# Substitutions in a nanobody designed against a phosphoribosyltransferase family protein

Target, a phosphoribosyltransferase family protein from Polynucleobacter: MEYGSDSLEIQQSTLPKDARVLMIDDVLATGGTLIAADKLIRNAGFTVCGAITLLEIGALNGSAILNQHGILNKSVLIS

Starting nanobody, numbered sequentially rather than by an antibody scheme: EVQLVESGGGLVQPGGSLRLSCAASGSISRINVMAWYRQAPGKGRELVAGIILGTIIIYADSVKGRFTISRDNAKNTLYLQMNSLRPEDTAVYYCAFGLGLSLRPDEFDYWGQGTLVTVSS

Here is the predicted structure of the unmutated complex.
């Protein structure tokens, strides 16, 4: 089986531009799922704009944890 | 074997709306990633929106506020509501389901055949 220059062209010409991606979730607890999604998005070659959640459970410190991972975040409501 | 079938594409004027559906058939394992991609003529596939682990919704910046991704909890059906459509949204739209945790196009397990969306006056 032969590998040709098509693989190199595909790598160079078909990679997405630095797409910007917004994350949205219903609840921000500790932020673990959003951190995992951030890694998944970045590993695909995209840039993460940030995370928006409907409800933050303030006692679980999710916003601070996301900030420590460099993930901009905002919640509509904080309980 | 899972097969994905997209529907809902068509011709629409700028500012119009379309709703795309992606129906999965067959026996289904746990799906970790569901996504819509699009490909305009002469361009590579571009992420539009996705649902990760059934909970995290993601949007490309170019469509945020205009498009809404959703799924039917009882079925493996993925939807894309497209509002305020622009000529730049013209593309073939593909749905993709992944058993693994990845958004790389070459790492999805199932792809649909695509549905054409044309936005033109």
């Amino acid at each position: 089986m032969e590998y040709g220059s098509d693989s190199l062209e595909i790598q160079q010409s078909t990679l997405p531009k630095d797409a910007r991606v917004l994350m949205i979730d219903d609840v921000l607890a500790t932020g673990g799922t959003l951190i995992a999604a951030d890694k998944l998005i970045r590993n695909a070659g995209f840039t993460v704009c940030g995370a928006i959640t409907l409800l933050e459970i303030g006692a679980l410190n999710g916003s601070a944890i996301l900030n420590q991972h460099g993930i901009l975040n905002k919640s509509v409501l904080i309980s | 074997e899972v097969q994905l079938v997209e529907s809902g594409g068509g011709l629409v004027q700028p500012g119009g709306s379309l709703r795309l559906s992606c129906a999965a058939s067959g026996s289904i394992s746990r799906i970790n990633v569901m996504a819509w991609y699009r490909q305009a003529p002469g361009k590579g596939r571009e992420l539009v929106a996705g649902i990760i682990l059934g909970t995290i919704i993601i949007y490309a910046d170019s469509v945020k506020g205009r498009f809404t991704i959703s799924r039917d909890n009882a079925k493996n059906t993925l939807y894309l509501q497209m509002n305020s459509l622009r000529p730049e949204d013209t593309a073939v739209y593909y749905c993709a389901f992944g058993l693994g945790l990845s958004l790389r196009p070459d790492e999805f397990d199932y792809w649909g055949q695509g549905t054409l969306v044309t936005v033109s006056s």

All structures and outcomes here are model predictions, not experimental measurements.

## Trial 1

How does p.Ser102Met, in the nanobody's CDR3, compare with the starting design?

Prediction: It underperforms badly in silico, so the starting design remains the current lead. Ser102 only grazes the target's helical Leu40, and with methionine no reliable pose emerges. The longer side chain may not fit there.

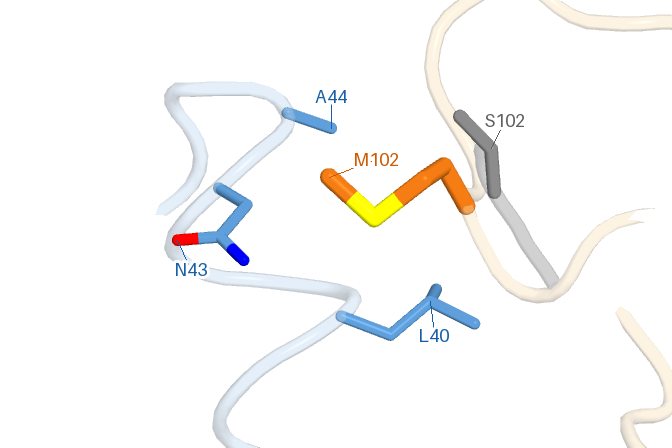
p.Ser102Met, overlaid on the earlier pose near target Leu40, Asn43 and Ala44, with the old side chain gray, the new one orange and target residues blue. Here and below, any dashes link polar atoms that lie close in one sampled model; a bond that most other predictions lack is treated as absent in the text.

## Trial 2

What does p.Thr55His do in CDR2?

Prediction: It outperforms the current lead in silico and replaces it. Thr55 merely brushes target Ile24, Asp25 and Thr33, whereas His55 hydrogen-bonds to Asp25 on the target's strand. Reaching this acidic residue probably outweighs the contact lost between nanobody Ile56 and target Leu34.

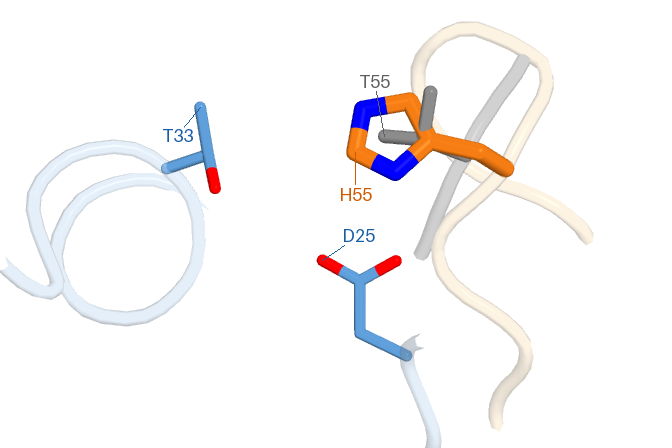
p.Thr55His with target Asp25 and Thr33.

## Trial 3

How does the neighbouring CDR2 substitution p.Ile56Arg fare?

Prediction: The variant underperforms severely in silico and is dropped. Ile56 rests against Thr33 and Ala37 of the target's helix, but arginine leaves the pose uncertain. A long, charged side chain probably suits this largely nonpolar surface poorly.

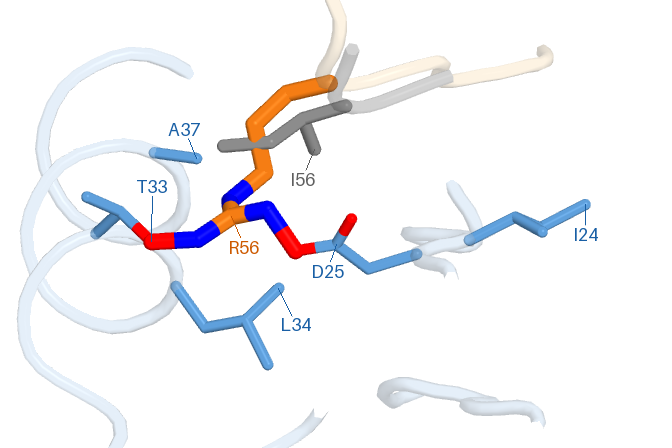
p.Ile56Arg with target Ile24, Asp25, Thr33, Leu34 and Ala37.

## Trial 4

What happens with p.Ile56Leu at the same position?

Prediction: It matches the current lead in silico, and Ile56 stays. Leucine keeps the contacts with target Thr33 and Ala37 and adds Asp25 and Leu34. Either aliphatic shape seems acceptable, and touching more residues brings no evident benefit.

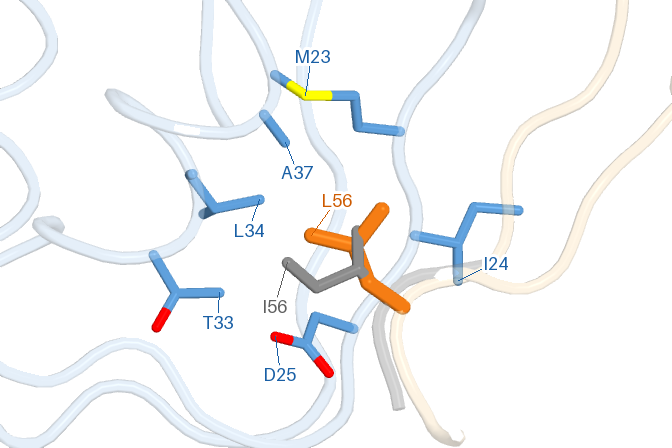
p.Ile56Leu with target Asp25, Thr33, Leu34 and Ala37.

## Trial 5

What is the effect of p.Arg104Thr in CDR3?

Prediction: This substitution underperforms by a wide margin in silico and is set aside. Arg104 hydrogen-bonds to the backbone of target Asn43 and lies against Ala44. With threonine, the model finds no dependable pose, perhaps because the short side chain cannot reach the helix.

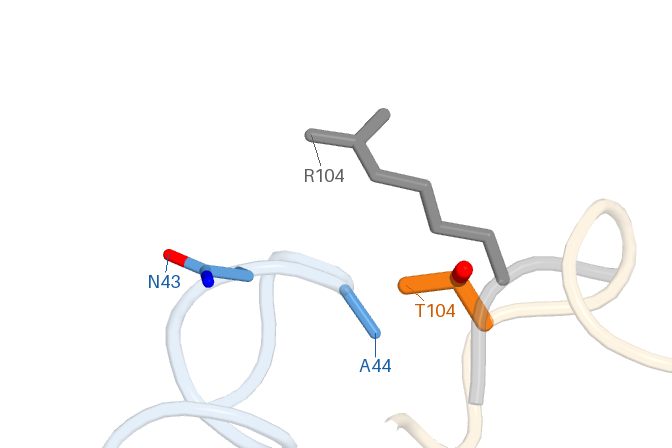
p.Arg104Thr, overlaid on the earlier pose near target Asn43 and Ala44.

## Trial 6

How does p.Tyr59Ile, in CDR2, compare with the current lead?

Prediction: Outperforming it in silico, this variant becomes the current lead. The backbone hydrogen bond to target Leu22 persists, while side-chain packing shifts from target Ile24 to Leu22. Nanobody Ile57 now packs against Ile24. Isoleucine favors extended backbones and may fit this strand pairing better than tyrosine.

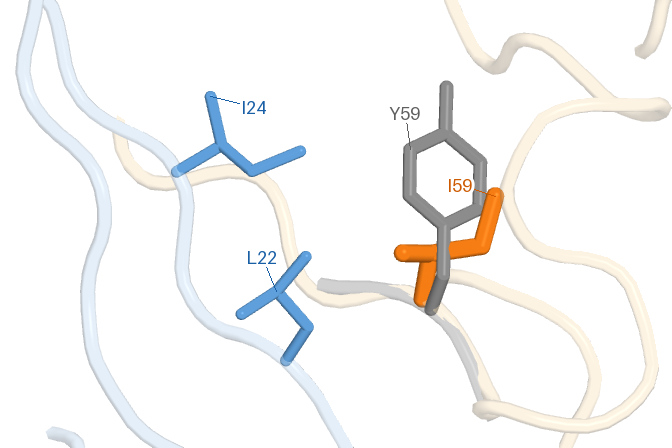
p.Tyr59Ile with target Leu22 and Ile24.

## Trial 7

What follows from p.Ile58Leu/p.Leu103Asp, spanning CDR2 and CDR3?

Prediction: The pair underperforms heavily in silico, and neither is kept. Nanobody Ile58 contacts target Val21, Met23 and Ile41, and Leu103 covers target Leu40 and Ile41. The variant has no trustworthy pose. Placing a charge on that hydrophobic patch is a plausible cause, but the two effects cannot be separated.

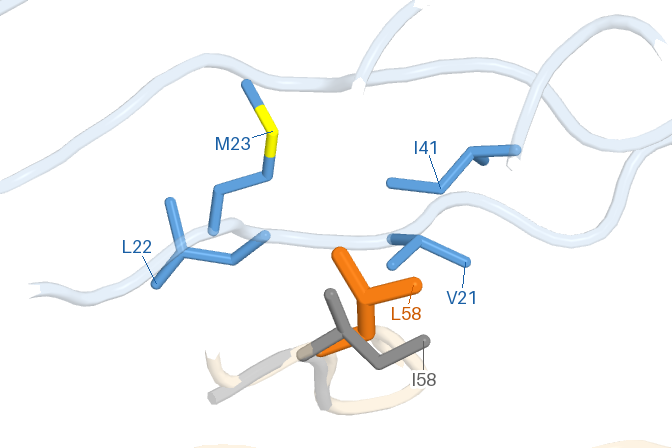
p.Ile58Leu, overlaid on the earlier pose near target Val21, Met23 and Ile41.

## Trial 8

Where does p.Ile57Val, in CDR2, leave the design?

Prediction: It is level with the current lead in silico, so Ile57 remains. Both residues form a backbone hydrogen bond with target Ile24 and pack against it. Isoleucine's extra carbon appears dispensable.

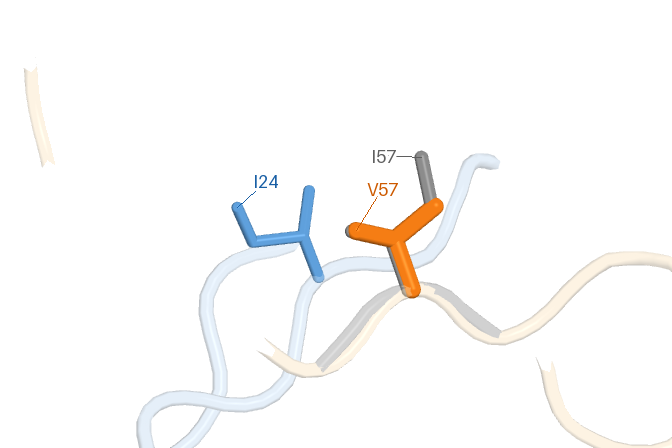
p.Ile57Val with target Ile24.

## Trial 9

What does p.Ile59Thr do in CDR2?

Prediction: Threonine underperforms in silico, and Ile59 is retained. The backbone bond to target Leu22 survives, but the packing against it disappears, as does that of nanobody Ile57 against target Ile24. Since threonine is also beta-branched, the position seems to need aliphatic bulk as well as strand preference.

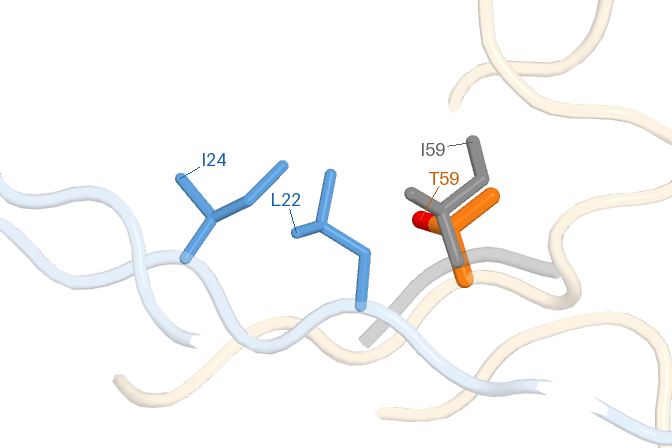
p.Ile59Thr with target Leu22 and Ile24.

## Trial 10

How does the CDR3 substitution p.Asp106Leu fare?

Prediction: In silico it performs about as well as the current lead and is not adopted. Neither residue keeps a persistent contact with the target, which probably explains why swapping a charge for a hydrophobic group matters so little.

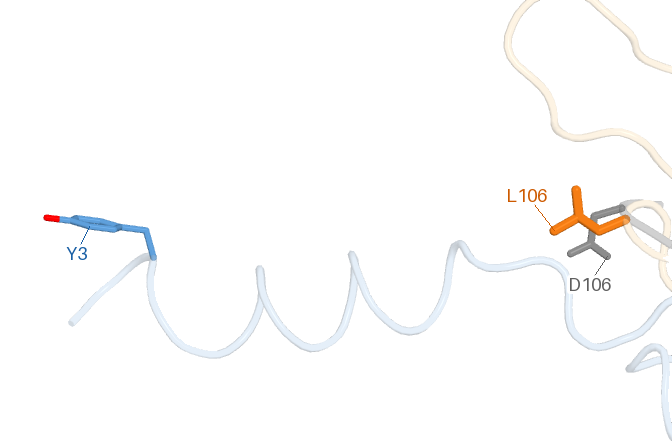
p.Asp106Leu with target Tyr3.

## Trial 11

What happens when p.Leu103Thr is made in CDR3?

Prediction: The design underperforms sharply in silico, so Leu103 stays. Leucine packs against target Leu40 and Ile41, while threonine only skims these, Ala44 and Phe46. This single substitution suggests that the patch needs a substantial nonpolar side chain.

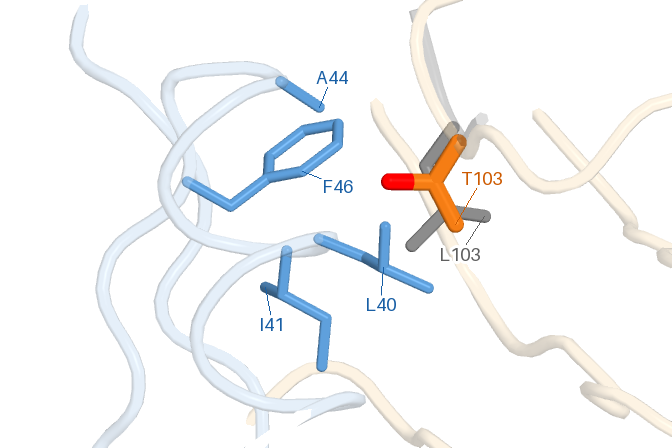
p.Leu103Thr with target Leu40, Ile41, Ala44 and Phe46, the old binder overlaid on the new pose.

## Trial 12

What is the effect of p.Arg104Tyr in CDR3?

Prediction: Tyrosine underperforms in silico and is discarded. It keeps the contact with target Ala44 and reaches Leu15, but lacks arginine's hydrogen bond to the Asn43 backbone. Nanobody Ile52 also loses its packing against target Leu40. Bulk apparently makes up only partly for arginine's long hydrogen-bonding reach.

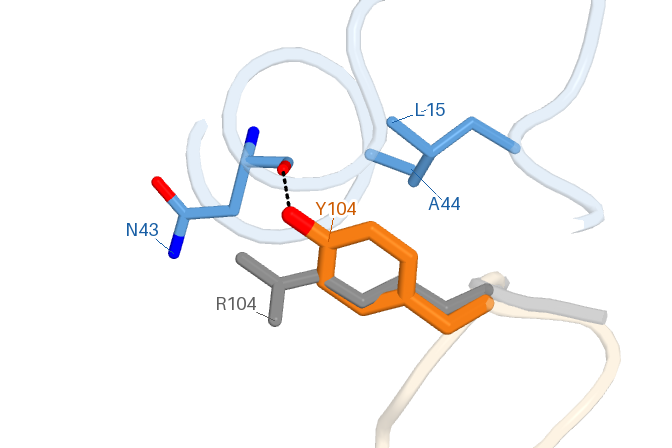
p.Arg104Tyr with target Leu15, Asn43 and Ala44.

## Trial 13

How does p.Leu101Ile, in CDR3, compare with the current lead?

Prediction: It underperforms in silico and is not carried forward. Both isomers pack against target Leu40, so the contacts do not explain the difference. Branching next to the backbone might constrain the loop unfavorably.

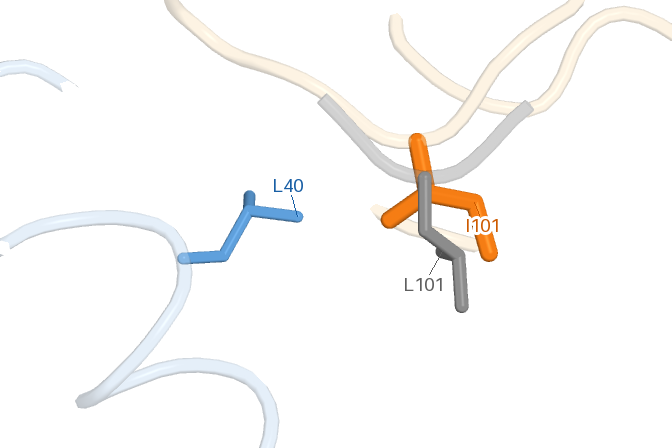
p.Leu101Ile with target Leu40.

## Trial 14

What follows from p.Ile58Phe/p.Leu101Val, in CDR2 and CDR3?

Prediction: Together they underperform markedly in silico, leaving the current lead unchanged. Phe58 keeps target Val21 and Ile41 but loses Met23. Val101 still contacts target Leu40, though nanobody Ile52 no longer does. An ill-fitting ring, another beta-branched residue at 101, or both could be responsible.

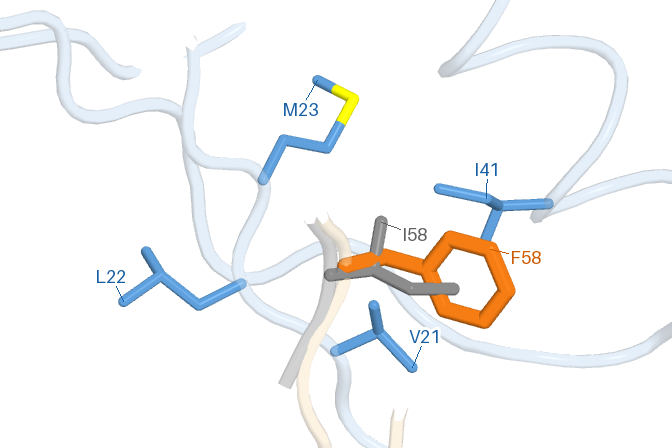
p.Ile58Phe with target Val21, Met23 and Ile41.

## Trial 15

What does p.Leu101Gln do in CDR3?

Prediction: Glutamine outperforms leucine in silico, giving a new current lead. Gln101 has only a glancing contact with target Leu40. Meanwhile, nanobody Ile52 shifts from target Leu40 to Ile41, and nanobody Leu53 gains target Thr33 and Ala36. Hydrophobic packing from 101 seems unnecessary, and a flexible side chain may let CDR2 settle against the helix.

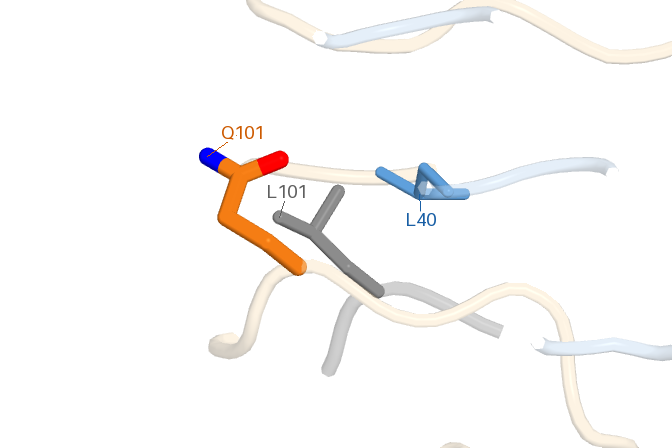
p.Leu101Gln with target Leu40.

## Trial 16

How does p.Ile56Val/p.Ile57Leu, in CDR2, fare?

Prediction: The pair outperforms the current lead in silico, and both are kept. Val56 only brushes the target residues that Ile56 packed against, while Leu57 preserves the backbone bond and packing with target Ile24. Nanobody Ile52 regains target Leu40, Ile58 regains Met23, and Arg104 again bonds to the Asn43 backbone, although Leu53 loses Thr33. The interface may seat better overall, but neither substitution can be credited alone.

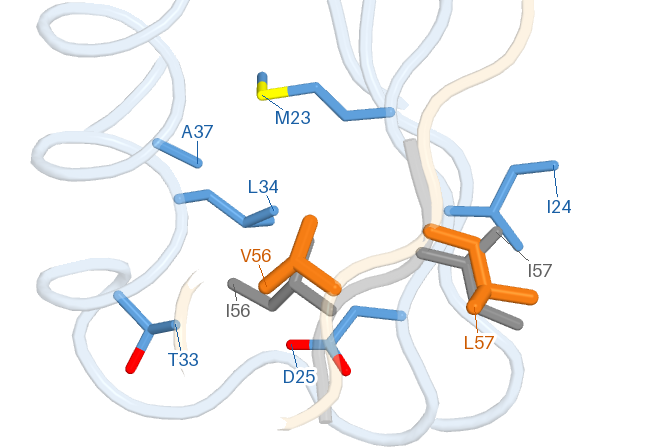
p.Ile56Val/p.Ile57Leu with target Met23, Ile24, Asp25, Thr33, Leu34 and Ala37.

## The final design

The best design overall carries p.Thr55His/p.Ile56Val/p.Ile57Leu/p.Tyr59Ile/p.Leu101Gln. It far outperforms the starting design in silico, and its interface is predicted with confidence.

Final sequence: EVQLVESGGGLVQPGGSLRLSCAASGSISRINVMAWYRQAPGKGRELVAGIILGHVLIIADSVKGRFTISRDNAKNTLYLQMNSLRPEDTAVYYCAFGLGQSLRPDEFDYWGQGTLVTVSS

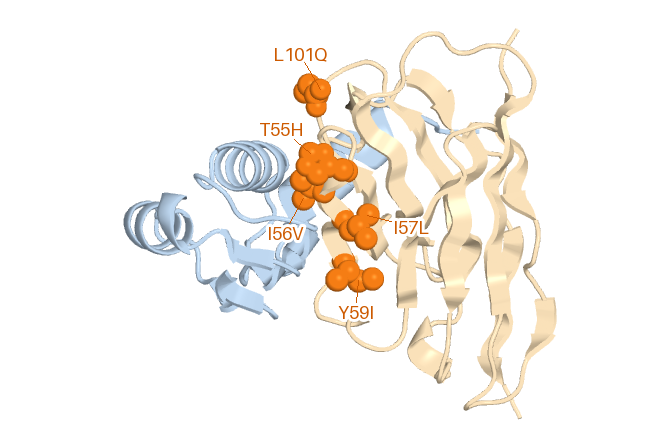
The final complex, with the target pale blue, the nanobody pale orange and side chains that differ from the start as orange spheres.

## What this target wants from a binder

The predictions favor pairing with the target's strand while covering the adjacent helix. Nanobody positions 57, 59 and 61 form backbone hydrogen bonds with target Ile24, Leu22 and Arg20. Aliphatic side chains suit 57 and 59, with isoleucine preferred at 59 over tyrosine or threonine. Histidine at 55 adds a hydrogen bond to target Asp25, and nanobody Ile58 bridges strand and helix through target Val21, Met23 and Ile41.

On the helix, the predictions favor nonpolar cover from nanobody Ile52, Leu53 and especially Leu103, spanning target Ala36, Ala37, Leu40 and Ile41. Nanobody Arg104 reaches the target's Asn43 backbone, and framework Leu47 rests against target Phe46. Position 56 accommodates a modest aliphatic residue, while 101 does best with glutamine among those tried.

The predictions disfavor arginine at 56, methionine at 102, a small polar residue at 103, threonine or tyrosine at 104, and isoleucine at 101. Replacing Ile58 warrants caution, though it is tested only alongside other substitutions.